Engineer: The target is a RelE/ParE family toxin from a type II toxin-antitoxin system of Pseudomonadota: MRIEWSDEAQLDLVDIQSWIEQSNPRAAETLRAAIASGVGRLSQAPHAFPQGRVVGTREYVVHPNYILIYSIDATVVTVLRLLHARRQYP

The starting design is a 73-residue minibinder: QREGEKVSDSEARSYMIDFWLMFGSRAAKEAGKRALREYRRRGGNMTLEEFAETFVKFFPSPEVEEFARSIAQ

Folding the sequences together gives this model.
């Protein structure tokens, strides 16, 4: 299935990556790679991960400290948020 | 068939993110931003094929050509 990123999720990704890259470029690259691999899995098996705290969403722990929040429509998986695991959510 | 539907701004942004995630380097991140900036400079007047080629323009490699081909289908 095709993957799209909401406006909020795009900002989440840019903010998190930019912040980590300033202090630890290797950790930023590790996170990028984990997210890329996780998006590949979402594309292939979008129903594989648990239903989320918000109705109509699912949560995928893509990295020990980061969670992708996403939804599934007929032909598209939409990444709604990328959040640090300790951040308040919703 | 229409003569190449124009890519929406939200699609262009999503493809930029996909590009960055796939290639990962700071140079690839900057090339993706340049591709999106070019799309917006033209007022969004690009087909998917044209937009896909901007990634090749700003970050030429065989792998980016494959990426461009995969999204332009």
């Amino acid at each position: 299935m095709r993957i799209e990123w909401s406006d909020e999720a795009q900002l989440d990704l840019v903010d998190i990556q930019s912040w980590i890259e300033q202090s630890n470029p290797r950790a930023a690259e590790t996170l990028r790679a984990a997210i890329a691999s996780g998006v590949g899995r979402l594309s292939q098996a979008p129903h594989a991960f648990p239903q989320g705290r918000v109705v109509g969403t699912r949560e995928y722990v893509v990295h020990p400290n980061y969670i992708l929040i996403y939804s599934i429509d007929a032909t598209v998986v939409t990444v709604l948020r990328l959040l640090h695991a300790r951040r308040q959510y919703p | 068939q229409r003569e190449g539907e124009k890519v929406s701004d939200s699609e262009a942004r999503s493809y930029m993110i996909d590009f960055w995630l796939m290639f990962g380097s700071r140079a690839a991140k900057e090339a993706g931003k340049r591709a999106l900036r070019e799309y917006r400079r033209r007022g969004g007047n690009m087909t998917l094929e044209e937009f896909a080629e901007t990634f090749v323009k700003f970050f030429p490699s065989p792998e980016v050509e494959e990426f461009a081909r995969s999204i332009a289908q």

Where do they meet?

Analyst: The binder's first helix lies against the target strand carrying I3, E4 and W5, and against helical residues including D7, Q10, L13, Q17, R32 and I35. All structures and binding outcomes here are computed by a structure prediction model, not measured.

Engineer: Each mutant is built on the incumbent, the best binder so far. Take R13Q+L21Q+G24S. Binder R13 forms a salt bridge with target D7 and rests on Q10. Binder L21 packs against target W5, L13 and I35, its backbone hydrogen-bonded to R32, while G24 grazes target E29 and R32. Is affinity gained or lost?

Analyst: It is predicted to drop, and no reliable pose emerges. A polar glutamine may suit the leucine's greasy patch poorly, but the mutations are not separated.

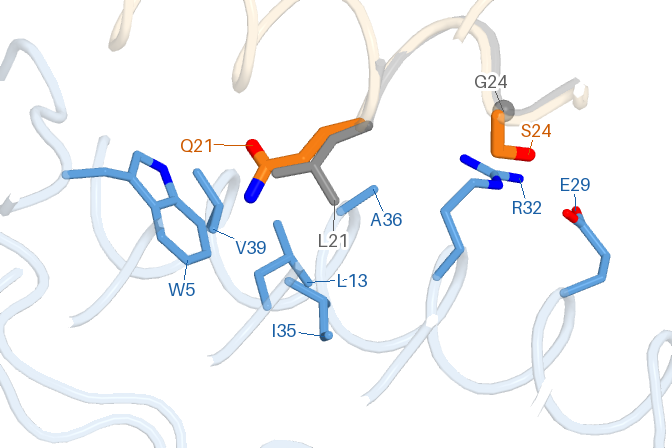
L21Q and G24S overlaid on the earlier pose near target W5, L13, E29 and R32, with old side chains gray, new ones orange and target residues blue. The close-ups each come from a single predicted structure, whose polar contacts are dashed; a bond that most other predictions lack is treated as absent in the text.

Engineer: In E11Q+L21F, the leucine changes along with binder E11, which brushes target R2 and E4. What happens to recognition?

Analyst: Predicted recognition suffers, with no dependable placement. Phenylalanine is still hydrophobic, so its shape may be at fault, or E11 may be missed.

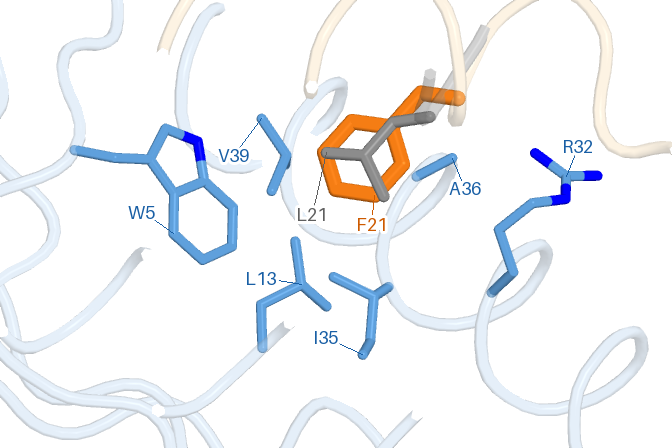
L21F beside target W5, L13 and I35.

Engineer: R13Q+D18N gives up the salt bridge to target D7 and changes an aspartate that just reaches target I3 and W5. Is it a downgrade?

Analyst: No, a predicted upgrade, and the new incumbent. Binder N18 hydrogen-bonds to target W5 and the backbone of I3, while Q13 only skims target Q10. Binder W20 gains contact with target R32, I17 loses target L13, and the two chains' R2 residues come close. Asparagine can donate hydrogen bonds where aspartate cannot, a plausible advantage beside a strand, though neither mutation appears alone.

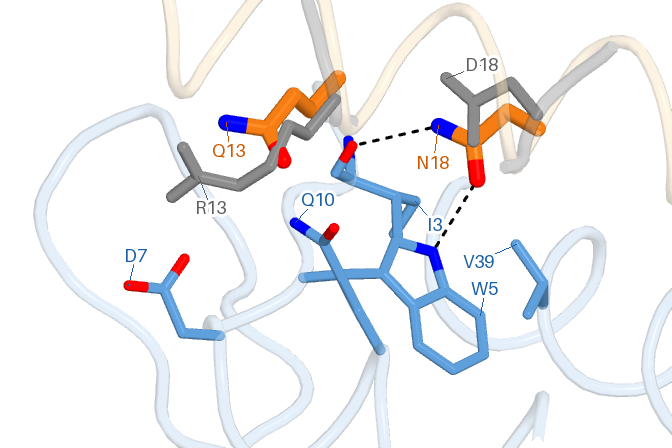
D18N and R13Q with target I3, W5, D7 and Q10.

Engineer: E11Y+N18F+L21Y replaces that asparagine, a glutamate now salt-bridged to target R2 and near E4, and the leucine, now against target W5, I35 and A36. Does affinity rise or fall?

Analyst: Predicted affinity falls sharply, and the pose is uncertain. The rings cannot reproduce the salt bridge or asparagine's hydrogen bonds, and may crowd the interface.

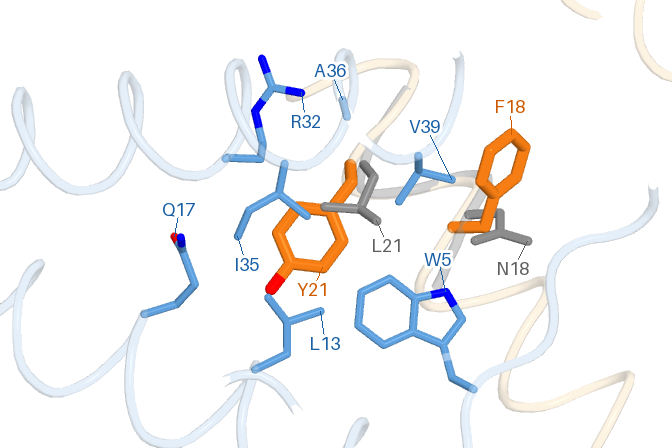
L21Y and N18F overlaid on the earlier pose near target W5, L13 and I35.

Engineer: N18S+L21K changes the binder's link to target I3 and W5, and its leucine against I35. How does recognition respond?

Analyst: It suffers badly in the prediction, with no trustworthy complex. Serine may be too short to reach the strand, and lysine would bring charge into a nonpolar patch.

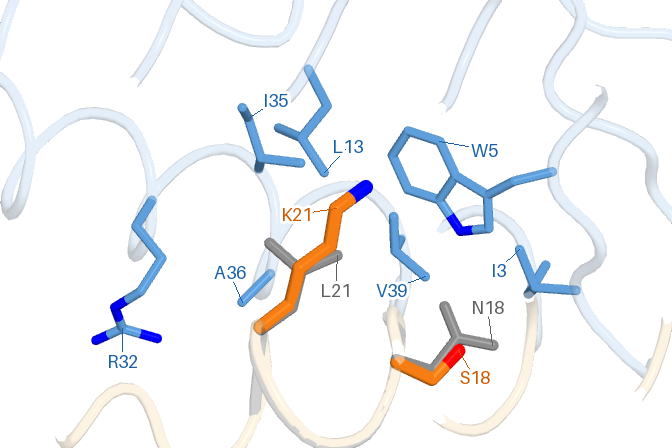
L21K and N18S overlaid on the earlier pose near target I3, W5 and I35.

Engineer: Y15E+L21K pairs that substitution with one at a tyrosine lightly touching target R2. A downgrade?

Analyst: Yes, a large predicted one, without a settled pose. Binder N18 is intact this time, so suspicion falls on the shared lysine, although Y15E may contribute.

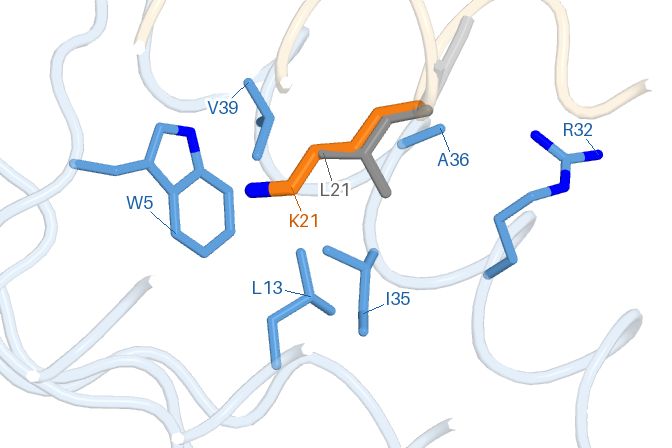
L21K overlaid on the earlier pose near target W5, I35 and A36.

Engineer: L21E+G24F changes the leucine on target W5 and the loop glycine skirting target E29 and R32. Gain or loss?

Analyst: A large loss of predicted affinity, with the binder's position unresolved. Burying glutamate is probably costly despite target R32 nearby, and phenylalanine may strain a loop that relies on glycine's flexibility.

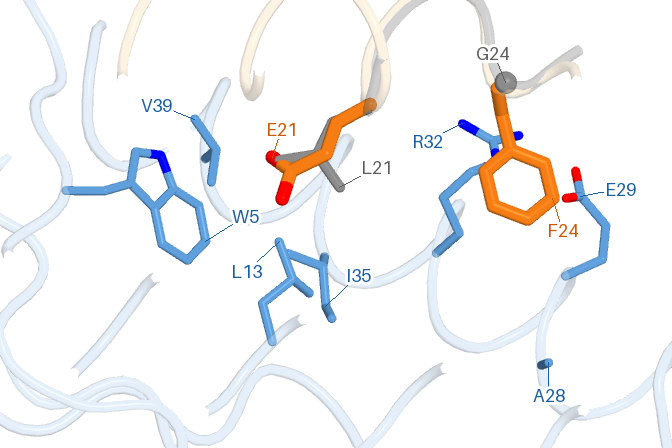
L21E and G24F overlaid on the earlier pose near target W5, E29, R32 and I35.

Engineer: N18Q+W20N lengthens the amide bonded to target I3 and W5, and replaces the tryptophan lying on target L13, Q17 and R32. What about recognition?

Analyst: It is modelled as far poorer, and no convincing pose appears. Asparagine cannot cover tryptophan's broad surface, and glutamine may overshoot the strand.

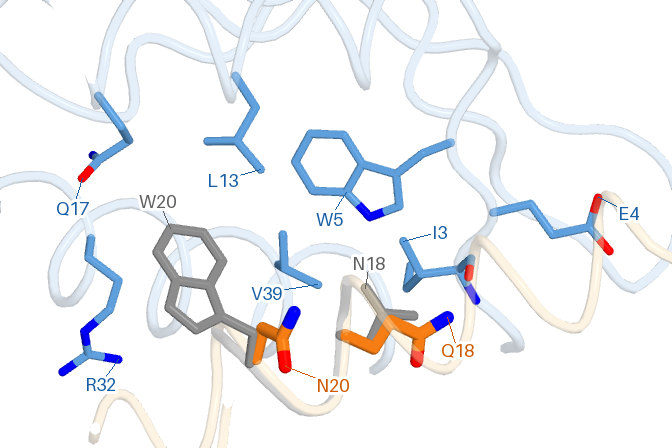
N18Q and W20N overlaid on the earlier pose near target I3, W5, L13 and Q17.

Engineer: S10E+I17V+W20F changes that tryptophan, a serine with no lasting contact, and an isoleucine resting on target W5 and Q10. Is this a step down?

Analyst: Yes, a steep one in the prediction, with no firm docking. Both hydrophobic residues shrink, perhaps leaving gaps, and the glutamate could be repelled by target E4 and D7.

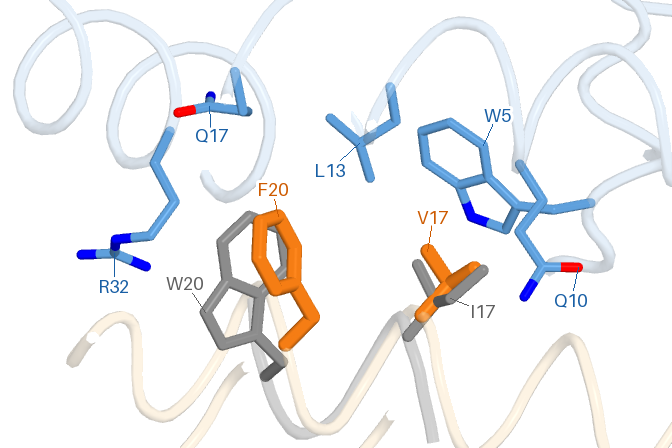
W20F and I17V with target W5, Q10, L13 and Q17.

Engineer: E11D+S14L+W20F shortens the partner of target R2 and alters the tryptophan again. Binder S14 sits against target E4 and hydrogen-bonds to the backbone of W5. Which way does affinity go?

Analyst: Far down, by prediction, and the pose is unreliable. Leucine lacks serine's hydroxyl and may be too bulky so near the strand, though the other mutations could also hurt.

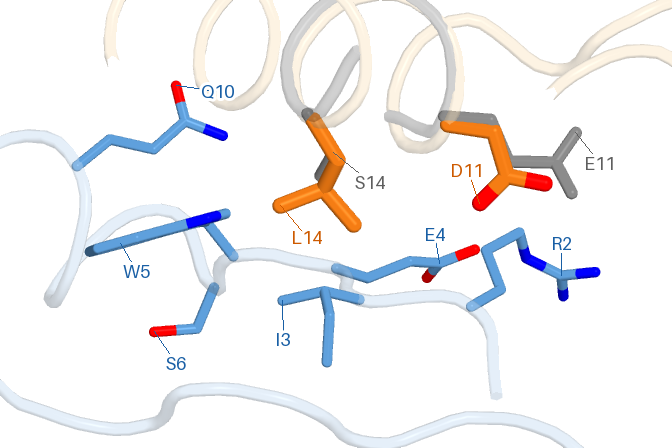
S14L and E11D overlaid on the earlier pose near target R2, E4 and W5.

Engineer: L21Q+M22E+G24E changes the leucine on target I35, plus a methionine and a glycine at the fringe of target R32. What is the effect on recognition?

Analyst: Predicted recognition suffers greatly, with no credible placement. Any attraction to target R32 seemingly fails to offset lost hydrophobic packing or possible repulsion from target E29.

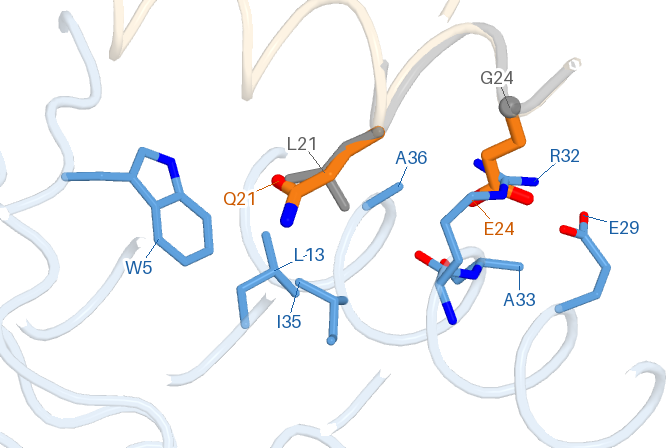
L21Q and G24E overlaid on the earlier pose near target W5, E29, R32 and I35.

Engineer: S10R+L48V changes residues in the binder's first and third helices, neither in steady contact with the target. A downgrade?

Analyst: No, a predicted upgrade that becomes the incumbent. Binder R10 lies against target S6 and forms a salt bridge with D7. Binder Q13 now hydrogen-bonds to target Q10, and the two R2 residues pack together. Since V48 stays off the interface, arginine meeting an acidic stretch is the likelier cause, though it is not isolated.

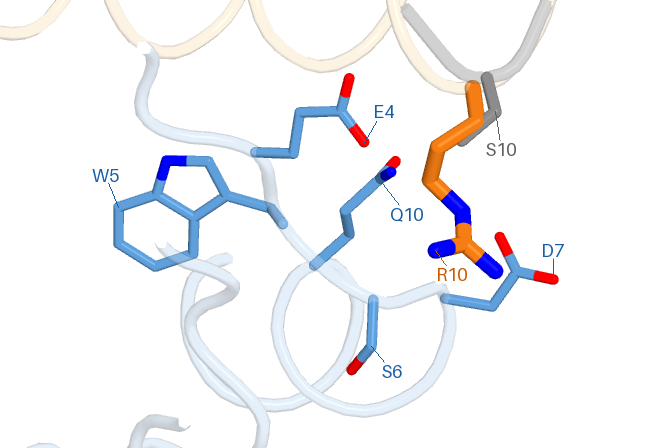
S10R with target E4, S6 and D7.

Engineer: Q13W+L21M replaces the glutamine bonded to target Q10 and the leucine on target W5, I35 and A36. Is affinity gained?

Analyst: No, predicted affinity drops greatly. Binder W13 leans on target Q10 without the hydrogen bond. Binder M21 keeps the backbone bond to target R32 and packs on L13, R32, I35 and A36, but no longer W5. Binder W20 loses target R32, while I17 regains target L13 and K29 pairs with target E21. Those additions apparently cannot make up for the losses.

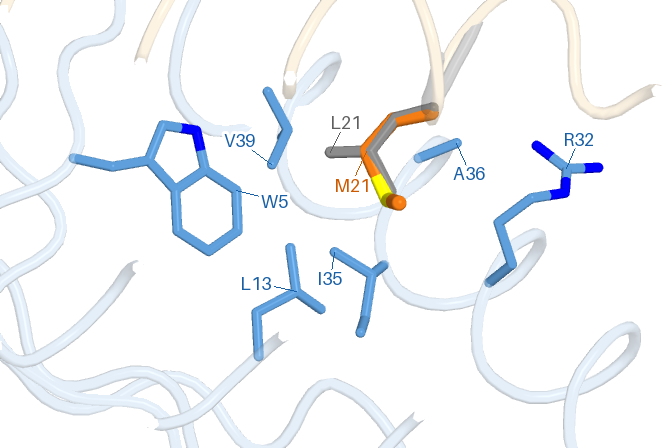
L21M among target W5, L13, R32, I35 and A36.

Engineer: Q1N+S8T+F59M changes binder loop residues with no persistent target contact. Does recognition change?

Analyst: It improves in the prediction, so this mutant takes over as incumbent. The new residues make no steady contact either, leaving the gain unexplained by the interface.

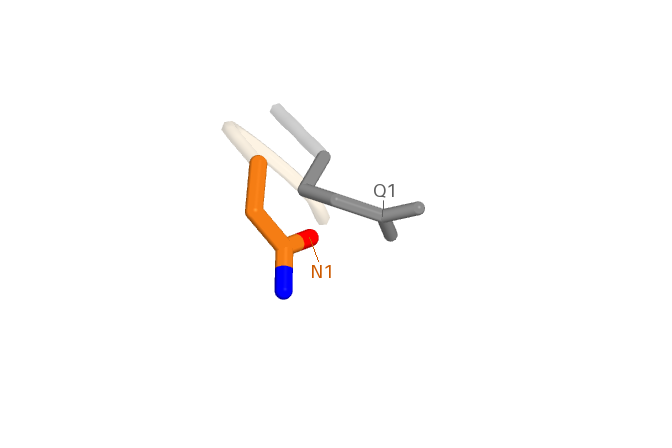
Q1N, with no target residue close enough to draw.

Engineer: R2E+W20A reverses the charge of the binder arginine against target R2 and trims the tryptophan, now on target Q17 and R32. Is it a downgrade?

Analyst: Yes, a severe predicted one, with no clear pose. Relieving repulsion between arginines looks sensible, so losing the large ring is the more probable culprit.

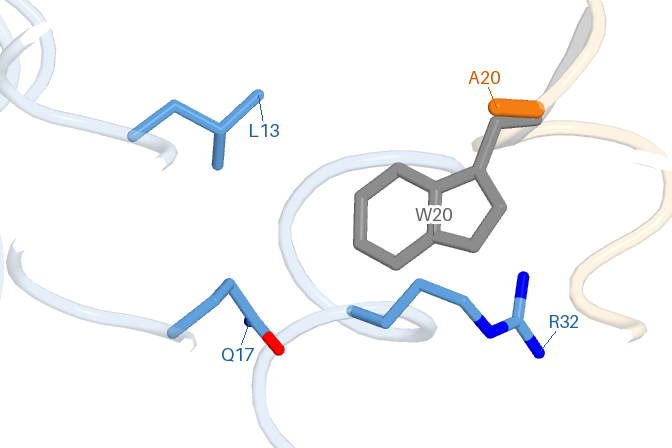
W20A overlaid on the earlier pose near target L13, Q17 and R32.

Engineer: Consider R10M+Q13I+M22L. Binder R10 now packs on target E4 and S6, hydrogen-bonds to the W5 backbone and pairs with D7. Binder Q13 bonds to target Q10, and M22 grazes target R32. Gain or loss?

Analyst: A heavy loss of predicted affinity. Binder M10 merely brushes target E4 and W5, I13 touches target Q10 without a hydrogen bond, and L22 remains marginal. This polar end of the site seems to want polar partners.

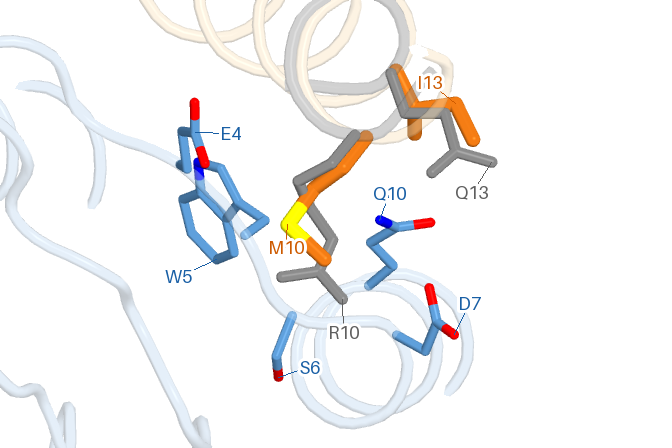
R10M and Q13I with target E4, W5, D7 and Q10.

Engineer: R2Y+R10E+L21I changes the arginines facing target R2 and D7, and the leucine on target W5. How does recognition fare?

Analyst: Much worse, as modelled, with no secure placement. Binder E10 would face target acids, and isoleucine branches nearer the backbone than leucine, so it may fit differently. Neither can be singled out.

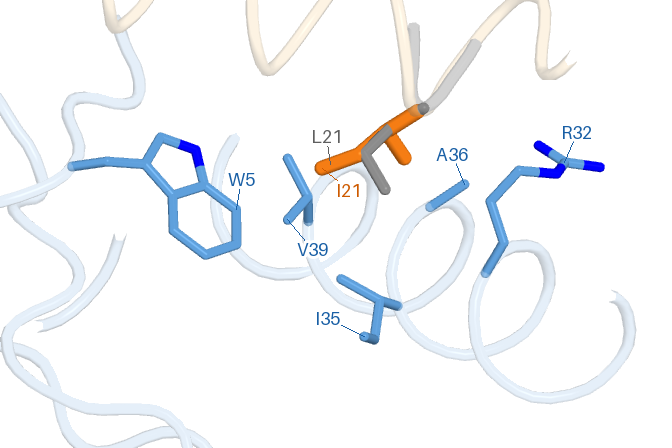
L21I overlaid on the earlier pose near target W5, I35 and A36.

Engineer: R10F+L21K changes the partner of target D7 and the leucine against target I35 and A36. A downgrade?

Analyst: Yes, a major predicted downgrade, lacking a reliable pose. It puts a nonpolar ring by acids and a charge by hydrophobic residues, probably a mismatch at both ends.

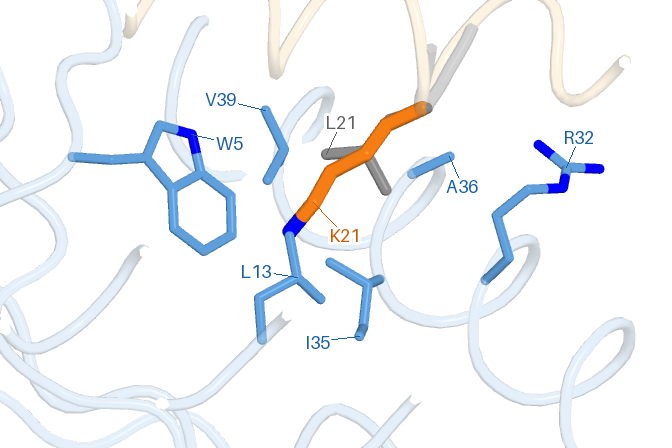
L21K overlaid on the earlier pose near target W5, I35 and A36.

Engineer: Y15L+E49R+F55L changes the tyrosine skimming target R2 and third-helix residues without steady target contact. Does affinity rise or fall?

Analyst: Predicted affinity rises, making this the incumbent. None of the new side chains holds a target contact, so the interface offers no explanation. An effect on the binder's own fold is possible.

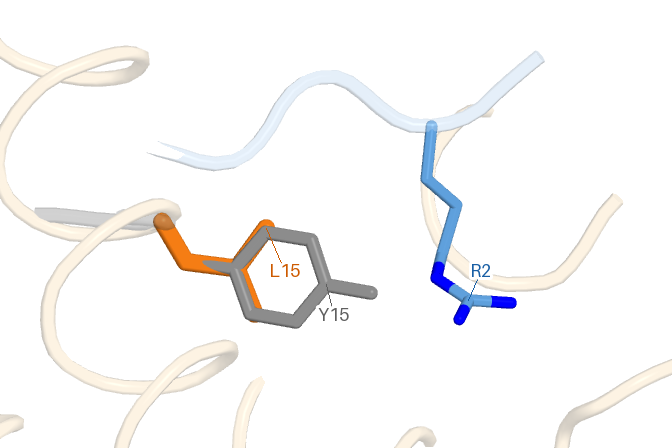
Y15L with target R2.

Engineer: Which design is best overall?

Analyst: That one, which carries Q1N+S8T+S10R+R13Q+Y15L+D18N+L48V+E49R+F55L+F59M. It is predicted to bind far better than the start, with a confidently modelled interface: NREGEKVTDREAQSLMINFWLMFGSRAAKEAGKRALREYRRRGGNMTVREFAETLVKFMPSPEVEEFARSIAQ

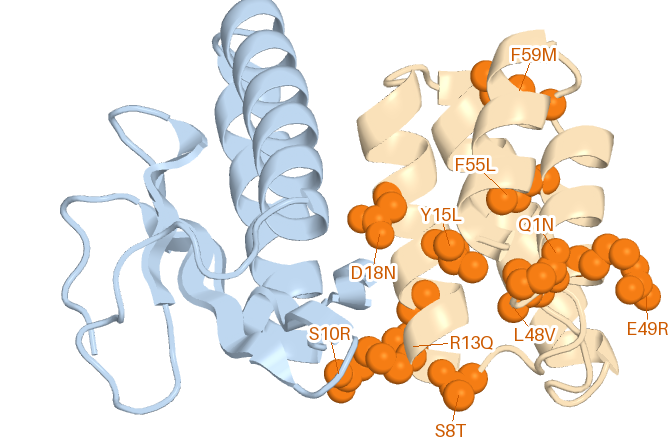
The final complex, with the target pale blue, the binder pale orange and side chains that differ from the start as orange spheres.

Engineer: What does this target want from a binder?

Analyst: The predictions favor a helix with hydrophobic packing beside a row of polar contacts. Binder I17 covers target W5 and Q10, W20 lies on target Q17 and R32, and L21 fits against target W5, I35 and A36 while its backbone bonds to R32. Every mutant replacing W20 or L21 fares worse, even with similar side chains, although each also carries other mutations.

Along the target strand, they favor a small hydroxyl at binder S14 and a short amide at N18 for backbone hydrogen bonds, with acidic E11 facing target R2. Binder Q13 supplies a hydrogen bond to target Q10. Arginine suits binder position 10, where it ends up against target E4 and S6, although its salt bridge to D7 is absent from the final model.

They disfavor charged or polar residues at binder position 21, smaller ones at 20, acids at 10, and nonpolar replacements for R10, Q13, S14 or N18. Changes away from the interface can also improve predicted binding, for reasons the contacts do not reveal.